# Shaping a minibinder against a Pedobacter CHRD domain

The target is a CHRD domain-containing protein from Pedobacter, possibly a single domain of it.

Target sequence: MKRTIYILLIIVTAFSACKKEDKIQPIDITGVTYSANATYRGLPVILQLKFYSNGDATIQAFPDSKTVTLRYLIEDPNSENTTLMIGGTLDKTLSVDGFISGEYIAWKAAISRLKYNTNIAGFTADGYHFISKQ

Starting minibinder sequence: SEEERKIRELAEEVEESRKFLEEFLAKIVKKFLKGEDPEEVRKALEFLRDQTKNHVKMTEELVEMIEEAL

Co-folded model of the target and the binder:
């Protein structure tokens, strides 16, 4: 049994037919919680970002139960290296390090991935190091 | 003074917001001219619109703070 099967090179033929598509999959950060350690007035908090397919994002300064809705965009979702942009307004009820009452957000975060991988392990936005859970 | 510090900080945020919008608009136009996916261009334009509204609010706050300091 042999031989022919391997050599033929299924490999060769498959290459020409397969077009193992170097079709780049777009980045998808939805369904993932990104967490960063921060401080608020000397107390530890955990910032949690979540992203939704409608272009919304939410941020929460855990253990505070309140969330703020933001907007996000990935500039070039088909690129291996691009920018995640987050914009919106922090309201008075979100106590995040230095962001109180009416603060405006325009964050840029460099993000990278392998072109066949839609996932982003983490990013730094406004000095906060966000990392995906698990 | 504290009031002057707040005015300087907000003015810096307004200028950074302006640079952000300028750079982003240029990128959107480039993507459109390259014929990129219309849905991705639409999402980018919606984000630009939202951030432009924030910029206007931010600028209005700066004006109010300066007028109150006069």
């Amino acid at each position: 049994m042999k031989r022919t099967i391997y050599i033929l090179l299924i490999i060769v033929t498959a290459f020409s037919a397969c077009k193992k598509e170097d079709k780049i999959q777009p980045i998808d950060i939805t369904g993932v919680t990104y967490s960063a350690n921060a401080t608020y007035r000397g107390l530890p908090v955990i910032l949690q970002l979540k992203f939704y397919s409608n272009g919304d994002a939410t941020i929460q300064a855990f253990p505070d139960s309140k969330t703020v809705t933001l907007r996000y965009l990935i500039e070039d979702p088909n690129s291996e290296n691009t920018t995640l942009m987050i914009g919106g307004t922090l309201d008075k009820t979100l106590s995040v390090d230095g962001f109180i009452s009416g603060e405006y957000i325009a964050w840029k975060a460099a993000i990278s991935r392998l072109k066949y991988n839609t996932n982003i392990a983490g990013f730094t936005a406004d000095g906060y190091h966000f990392i995906s859970k698990q | 003074s504290e009031e002057e510090r707040k005015i300087r900080e907000l003015a810096e945020e307004v200028e950074e917001s302006r640079k952000f919008l300028e750079e982003f608009l240029a990128k959107i136009v480039k993507k459109f001219l390259k014929g990129e996916d219309p849905e991705e261009v639409r999402k980018a334009l919606e984000f630009l619109r939202d951030q432009t509204k924030n910029h206007v609010k931010m600028t209005e706050e700066l004006v109010e703070m300066i007028e109150e300091a006069l």

Every structure and outcome below reflects how a structure prediction model sees the interface, and none was measured in a lab.

## Along the binder's two helices

What happens when the binder takes E to I at position 13, N to V at position 54 and K to Q at position 57?

Prediction: The mutant scores above the starting design and becomes the parent sequence. The model cannot place the original reliably. Now, on helix 2, V54 rests against the target's G88 and Y104, and Q57 makes a backbone hydrogen bond to that tyrosine. I13, on helix 1, has no consistent partner. Valine may suit the flat surface a glycine leaves, though no substitution can be credited alone.

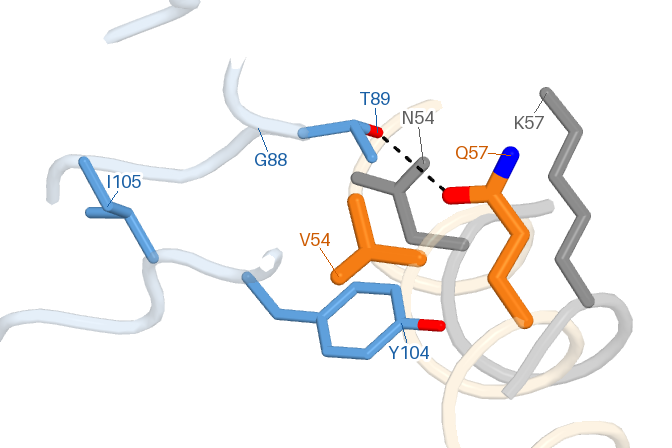
N to V at position 54 and K to Q at position 57 near target G88 and Y104, with old side chains gray, new ones orange and target residues blue. Here and below, any dashes link polar atoms that lie close in one sampled model; the description keeps to bonds found in a majority of the models.

How does E to V at position 61 fare?

Prediction: It is strongly disfavored by the calculation. E61 hydrogen-bonds to the target's Y104, despite lying near the like-charged target E103. Valine removes both the bond and the repulsion, and the binder's placement becomes uncertain, suggesting that the bond matters more.

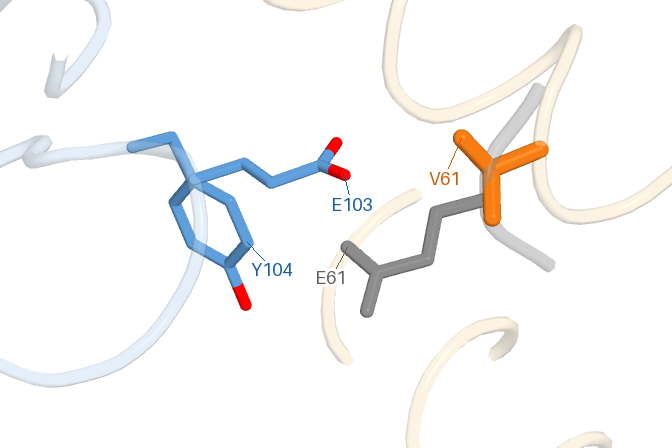
E to V at position 61, beside target E103 and Y104.

What about F to L at position 20 with V to I at position 54?

Prediction: This is a predicted loss. In the parent sequence, F20 lies against the target's M85 and K108, and V54 against its G88 and Y104. The mutant has no dependable docking position. Both sites keep their hydrophobic character, so shape may be the problem at either.

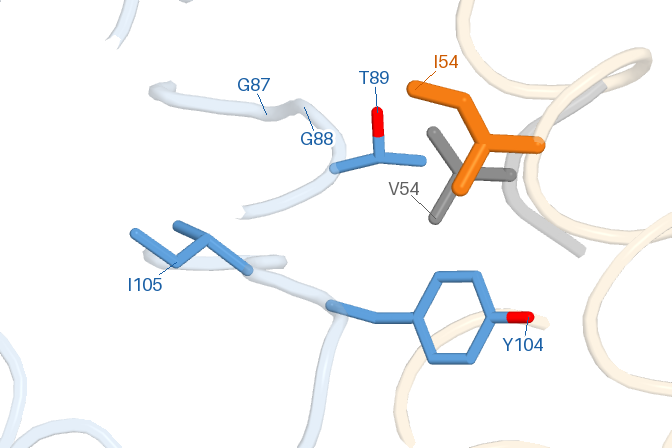
V to I at position 54, near target G88, T89 and Y104.

What follows from E to Y at position 40 and L to Y at position 48?

Prediction: The pair scores below the parent sequence. There, E40 meets the target's P77, while L48 has no regular partner on the target. The model cannot settle on a complex for the mutant, leaving it unclear which tyrosine is responsible.

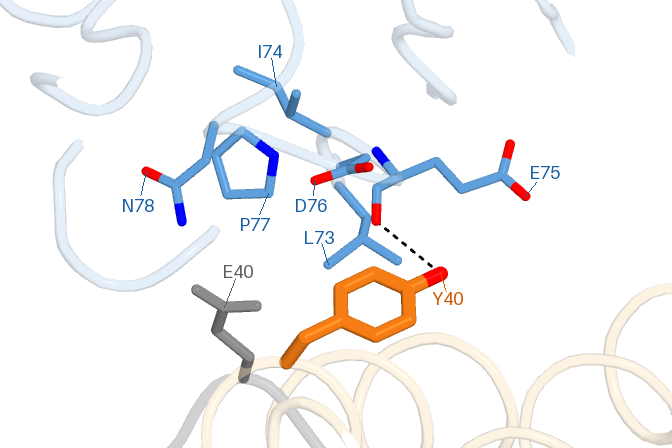
E to Y at position 40, with target residues L73 through N78.

## The target's strands and neighboring loop

How do F to E at position 20, K to L at position 27 and Q to N at position 51 work together?

Prediction: They are predicted to diminish binding. A charge replaces the ring beside target M85, K27 gives up its salt bridge to target E75, and the side chain that hydrogen-bonds to the backbone of target I105 is shortened. Any of these could explain why the binder no longer docks convincingly.

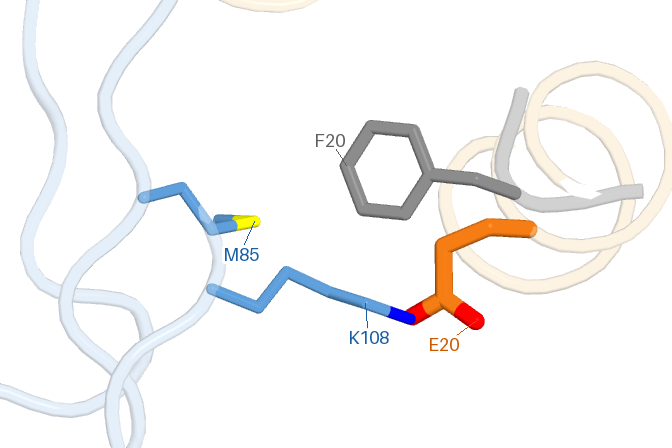
F to E at position 20, laid onto the parent sequence's pose near target M85 and K108.

What does F to Y at position 47 do?

Prediction: The mutant scores far below the parent sequence. F47 nestles among the target's strand residues R71, Y72, L73, M85 and I86. Adding just a hydroxyl leaves the model unsure where the binder belongs. This largely nonpolar site may lack either room or a hydrogen-bond partner for it.

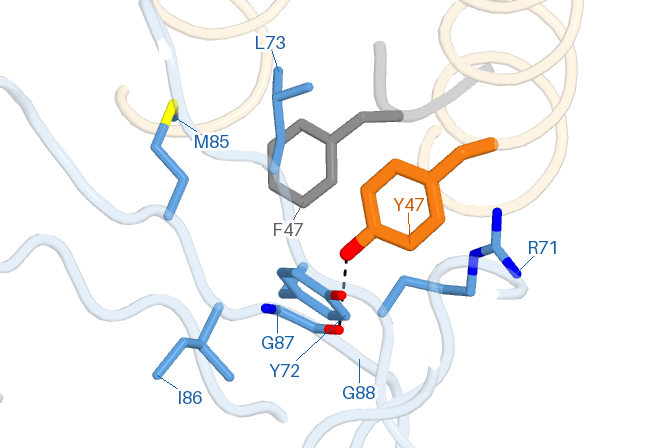
F to Y at position 47, among target R71, Y72, L73, M85 and I86.

And E to Q at position 46, F to L at position 47 and Q to N at position 51?

Prediction: The result is a large predicted loss, with no trustworthy arrangement of the complex. In the parent sequence, E46 only grazes target R71, but F47 and Q51 are closely engaged. Leucine may underfill the ring's site, and asparagine may fall short of the target's I105 backbone; their effects cannot be separated here.

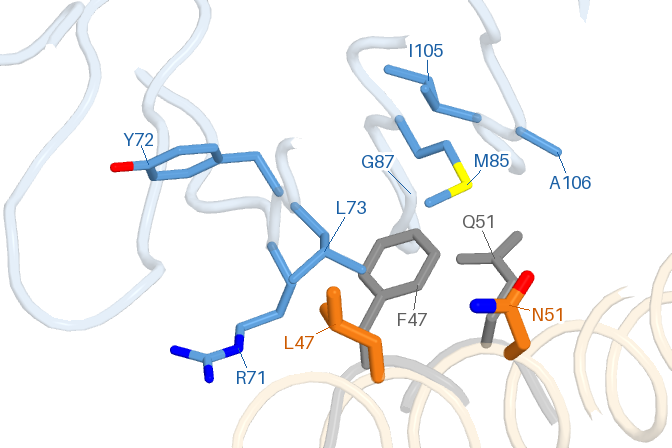
F to L at position 47 and Q to N at position 51, overlaid on the parent sequence's pose by target L73, M85 and I105.

What comes of E to Q at position 40?

Prediction: It is strongly favored by the calculation and joins the parent sequence. Q40 keeps the contact with target P77 and adds hydrogen bonds to the backbone of target I74 and E75. Unlike glutamate, glutamine can donate hydrogen bonds to backbone carbonyls, which probably explains the gain. Elsewhere, binder E61 settles against target Y104, and binder K31 loses its salt bridge to target D76.

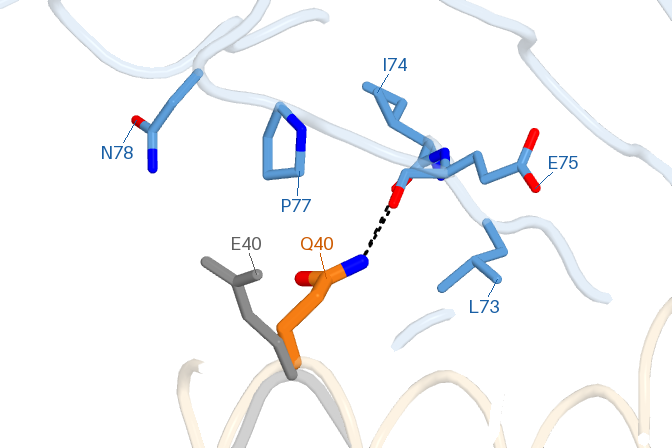
E to Q at position 40, beside target I74, E75 and P77.

How is K to E at position 43 received?

Prediction: This substitution is predicted to diminish binding sharply. Either residue merely brushes target L73, so the effect seems indirect. Q40 loses its bonds to the target backbone, and Q57 its backbone bond to target Y104. New contacts, including a salt bridge from binder E23 to target K108, apparently do not compensate.

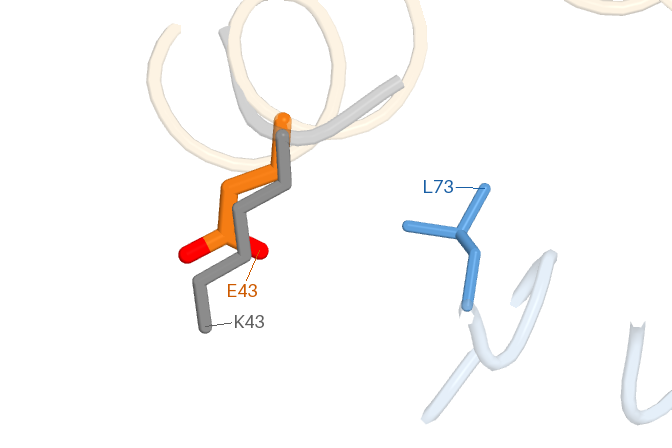
K to E at position 43, next to target L73.

What if the binder takes K to W at position 43, A to M at position 44 and Q to S at position 51?

Prediction: The calculation heavily disfavors this mutant, and its placement is unresolved. The original K43 and A44 both skim target L73, where bulkier residues may not fit. Serine is also probably too short to reproduce Q51's bond to the target's I105 backbone.

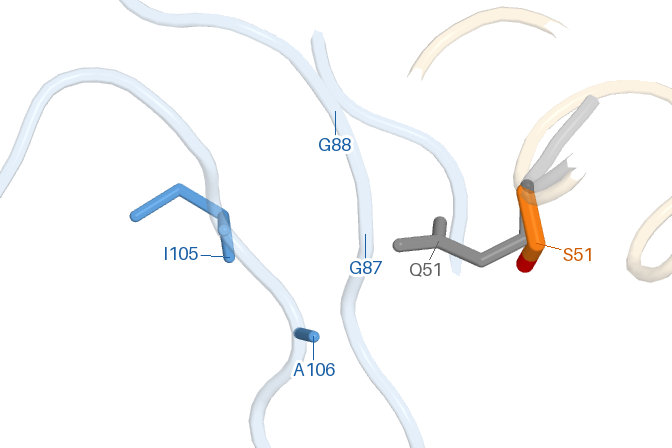
Q to S at position 51, laid onto the parent sequence's pose near target G87 and I105.

## From the target's Y104 to its M85

What is the effect of M to V at position 58?

Prediction: It scores below the parent sequence. Both side chains contact target Y104, and binder V54 now reaches target T89, but Q57's backbone bond to the tyrosine disappears. The shorter, branched valine may alter how the helix sits.

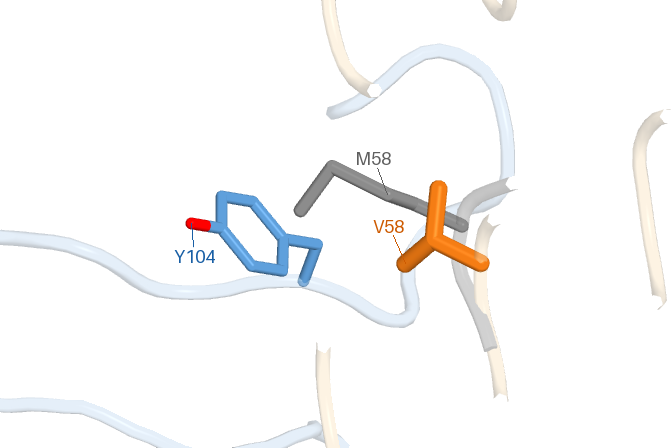
M to V at position 58, beside target Y104.

Where do K to N at position 31, F to W at position 47 and E to W at position 61 lead?

Prediction: They bring a large predicted loss and no clear docking geometry. In the parent sequence, K31 hydrogen-bonds to the backbone of target E75, and E61 to target Y104. Losing those bonds could hurt, as could forcing a larger ring into F47's site.

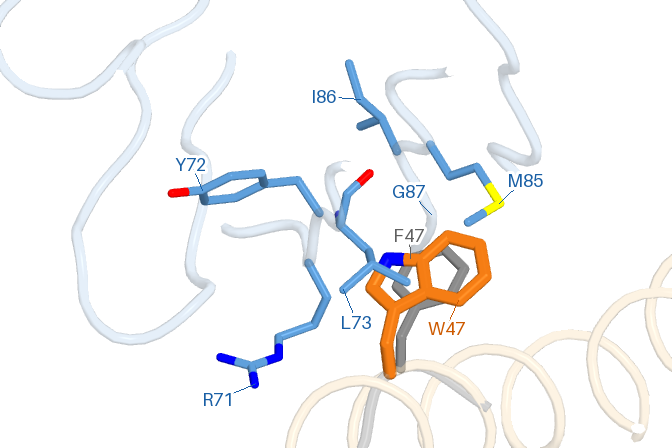
F to W at position 47, overlaid on the parent sequence's pose among target R71, L73 and M85.

What about F to L at both positions 20 and 47?

Prediction: The mutant scores far below the parent sequence, and the model cannot seat it with any certainty. The two original rings, one from each helix, share target M85. Leucine offers less surface and reach, which may matter at either position.

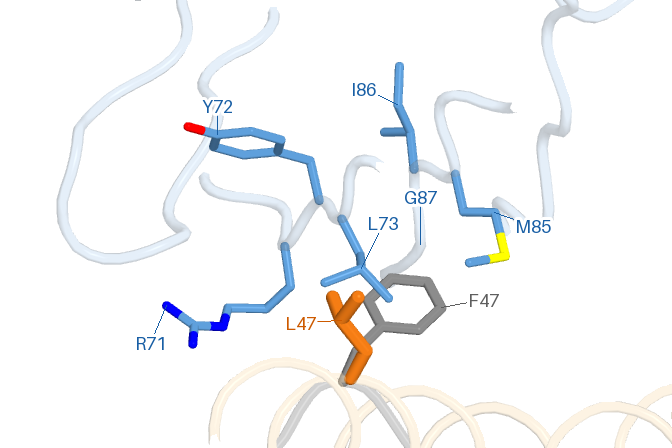
F to L at position 47, laid onto the parent sequence's pose by target Y72, L73 and M85.

How do Q to L at position 51 and Q to Y at position 57 compare?

Prediction: They are strongly disfavored by the calculation. L51 still lies against target G87 but cannot make glutamine's bond to the target's I105 backbone. Y57 only grazes target E103, whereas Q57 hydrogen-bonds to target T89 and Y104. Binder I13 and S17 now meet that tyrosine, but E61 lets go of it, and F47 slips off target I86. The added packing seems a poor trade for the lost hydrogen bonds.

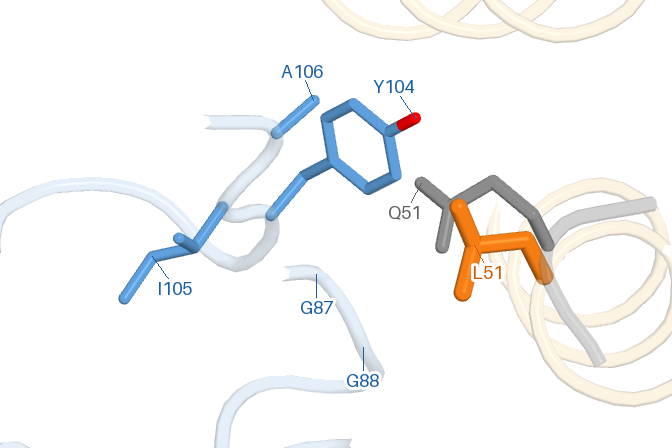
Q to L at position 51, near target G87, G88 and I105.

How does the binder respond to F to M at position 20 and F to L at position 24?

Prediction: The pair is predicted to boost binding, and both enter the parent sequence. M20 keeps the contacts with target M85 and K108 and extends to target A106 and W107, while L24 still covers target L73 and M85. Flexible methionine may follow the strand better, though its contribution is not isolated.

Binder I13 now meets target Y104, and E23 forms a salt bridge with target K108 while nearing the like-charged target E75. In exchange, V54 leaves that tyrosine, and Q57 loses its hydrogen bonds to it and to target T89.

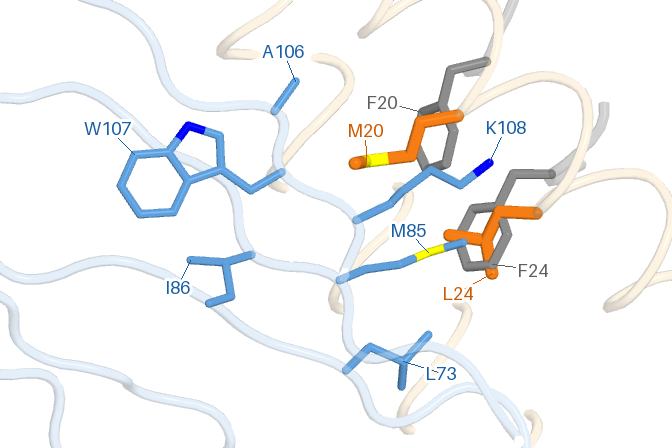
F to M at position 20 and F to L at position 24, with target L73, M85, A106, W107 and K108.

## Along and around helix 2

What happens with A to L at position 44 and F to L at position 47?

Prediction: A large predicted loss follows, and the binder's position becomes doubtful. In the parent sequence, A44 now sits against target L73, which F47 also touches. Leucine may crowd the first site, underfill the second, or both.

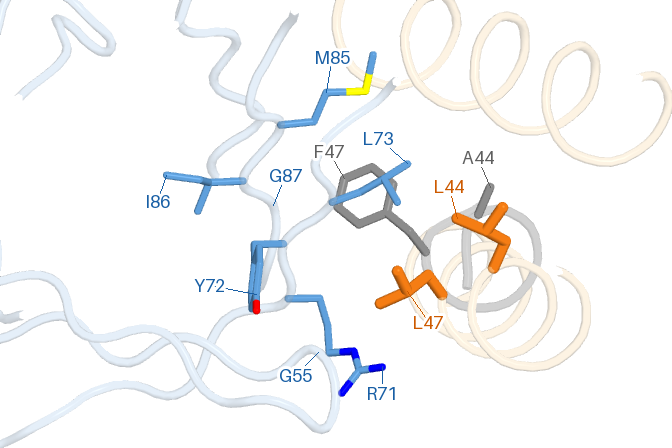
A to L at position 44 and F to L at position 47, near target R71, L73 and M85.

What do Q to L at position 40, Q to Y at position 57 and E to M at position 61 bring?

Prediction: Together they are predicted to diminish binding greatly. L40 keeps touching target P77 but cannot bond to the backbone of target I74 and E75. Y57 presses on target Y104 more closely than Q57 does, while M61 gives up glutamate's hydrogen bond and scarcely reaches that ring. The missing polar bonds are a likely cause.

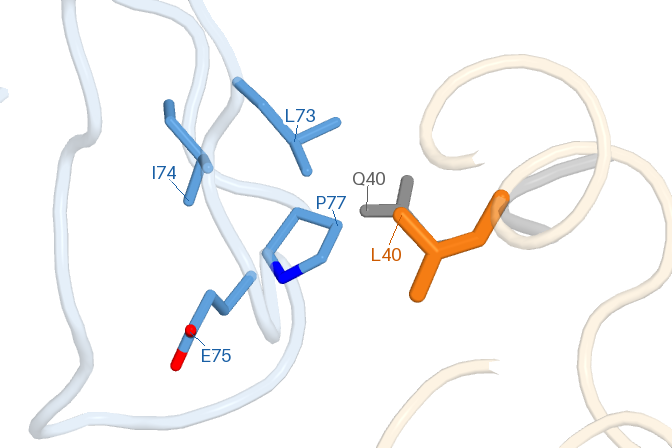
Q to L at position 40, beside target I74, E75 and P77.

And V to E at position 56, T to V at position 59 and E to K at position 60?

Prediction: The mutant scores about level with the parent sequence, which is kept. None of these positions engages the target consistently before or after, which probably explains the indifference.

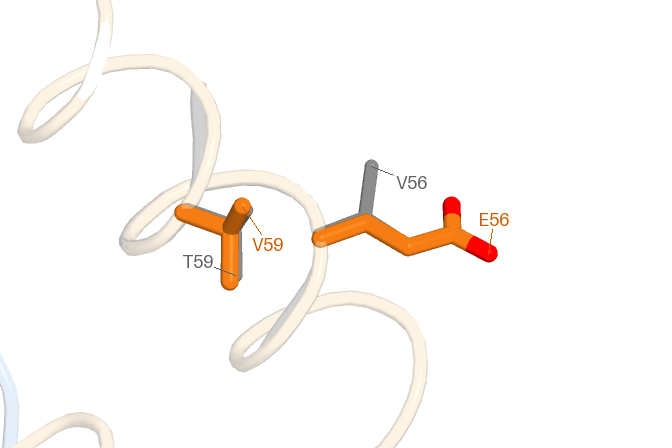
V to E at position 56 and T to V at position 59, with no target residue near enough to draw.

How do E to I at position 23, M to T at position 58 and E to F at position 61 fare?

Prediction: The calculation disfavors them by a wide margin. I23 escapes the like charge of target E75 but forfeits the salt bridge to target K108. T58 and F61 both still contact target Y104, though without glutamate's hydrogen bond, and binder F47 loses target G87. Again, nonpolar contact seems not to replace polar pairing.

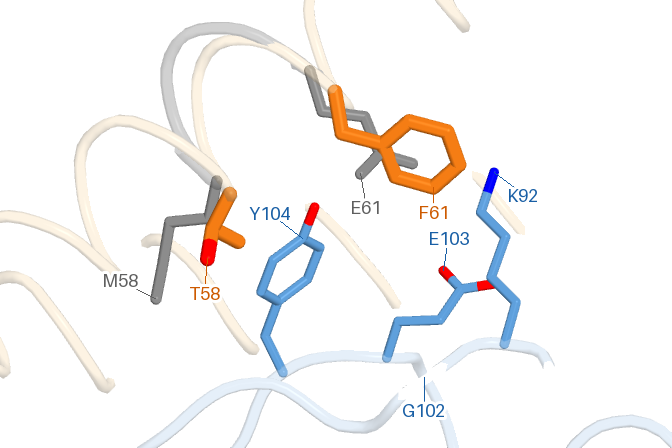
E to F at position 61 and M to T at position 58, near target K92, E103 and Y104.

## What the target wants from a binder

The best design overall scores far above the start and has a confidently predicted interface. It carries the new residues I13, M20, L24, Q40, V54 and Q57.

Final sequence: SEEERKIRELAEIVEESRKMLEELLAKIVKKFLKGEDPEQVRKALEFLRDQTKVHVQMTEELVEMIEEAL

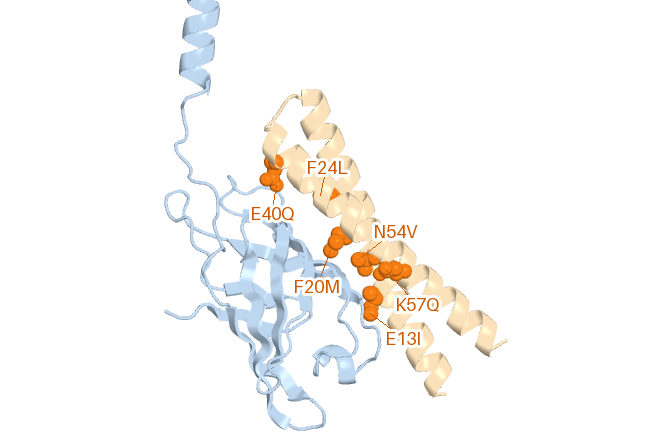
The whole final complex, with the target pale blue, the binder pale orange and side chains that differ from the start as orange spheres.

The predictions favor a nonpolar center built on binder F47, over the target's L73 and M85. Tyrosine there is a large loss by itself, and every mutant with leucine or tryptophan there also loses. Around it sit the binder's flexible M20 and L24, favored as a pair, a small A44, and V54 against target G88 and T89. Binder L10, I13 and M58 cover target Y104, with methionine preferred to valine at 58.

The predictions also favor well-placed polar groups: Q40 for the backbone of target I74 and E75, Q51 for the backbone of target G88 and I105, and E61 for target Y104. Modelled salt bridges link binder E23 to target K108, binder K27 to target E75, and binder E46 and D50 to target R71.

By these calculations, the things to avoid are reshaping the ring at 47, placing glutamate at 43, and exchanging the hydrogen-bonding side chains at 40, 51 or 61 for nonpolar ones.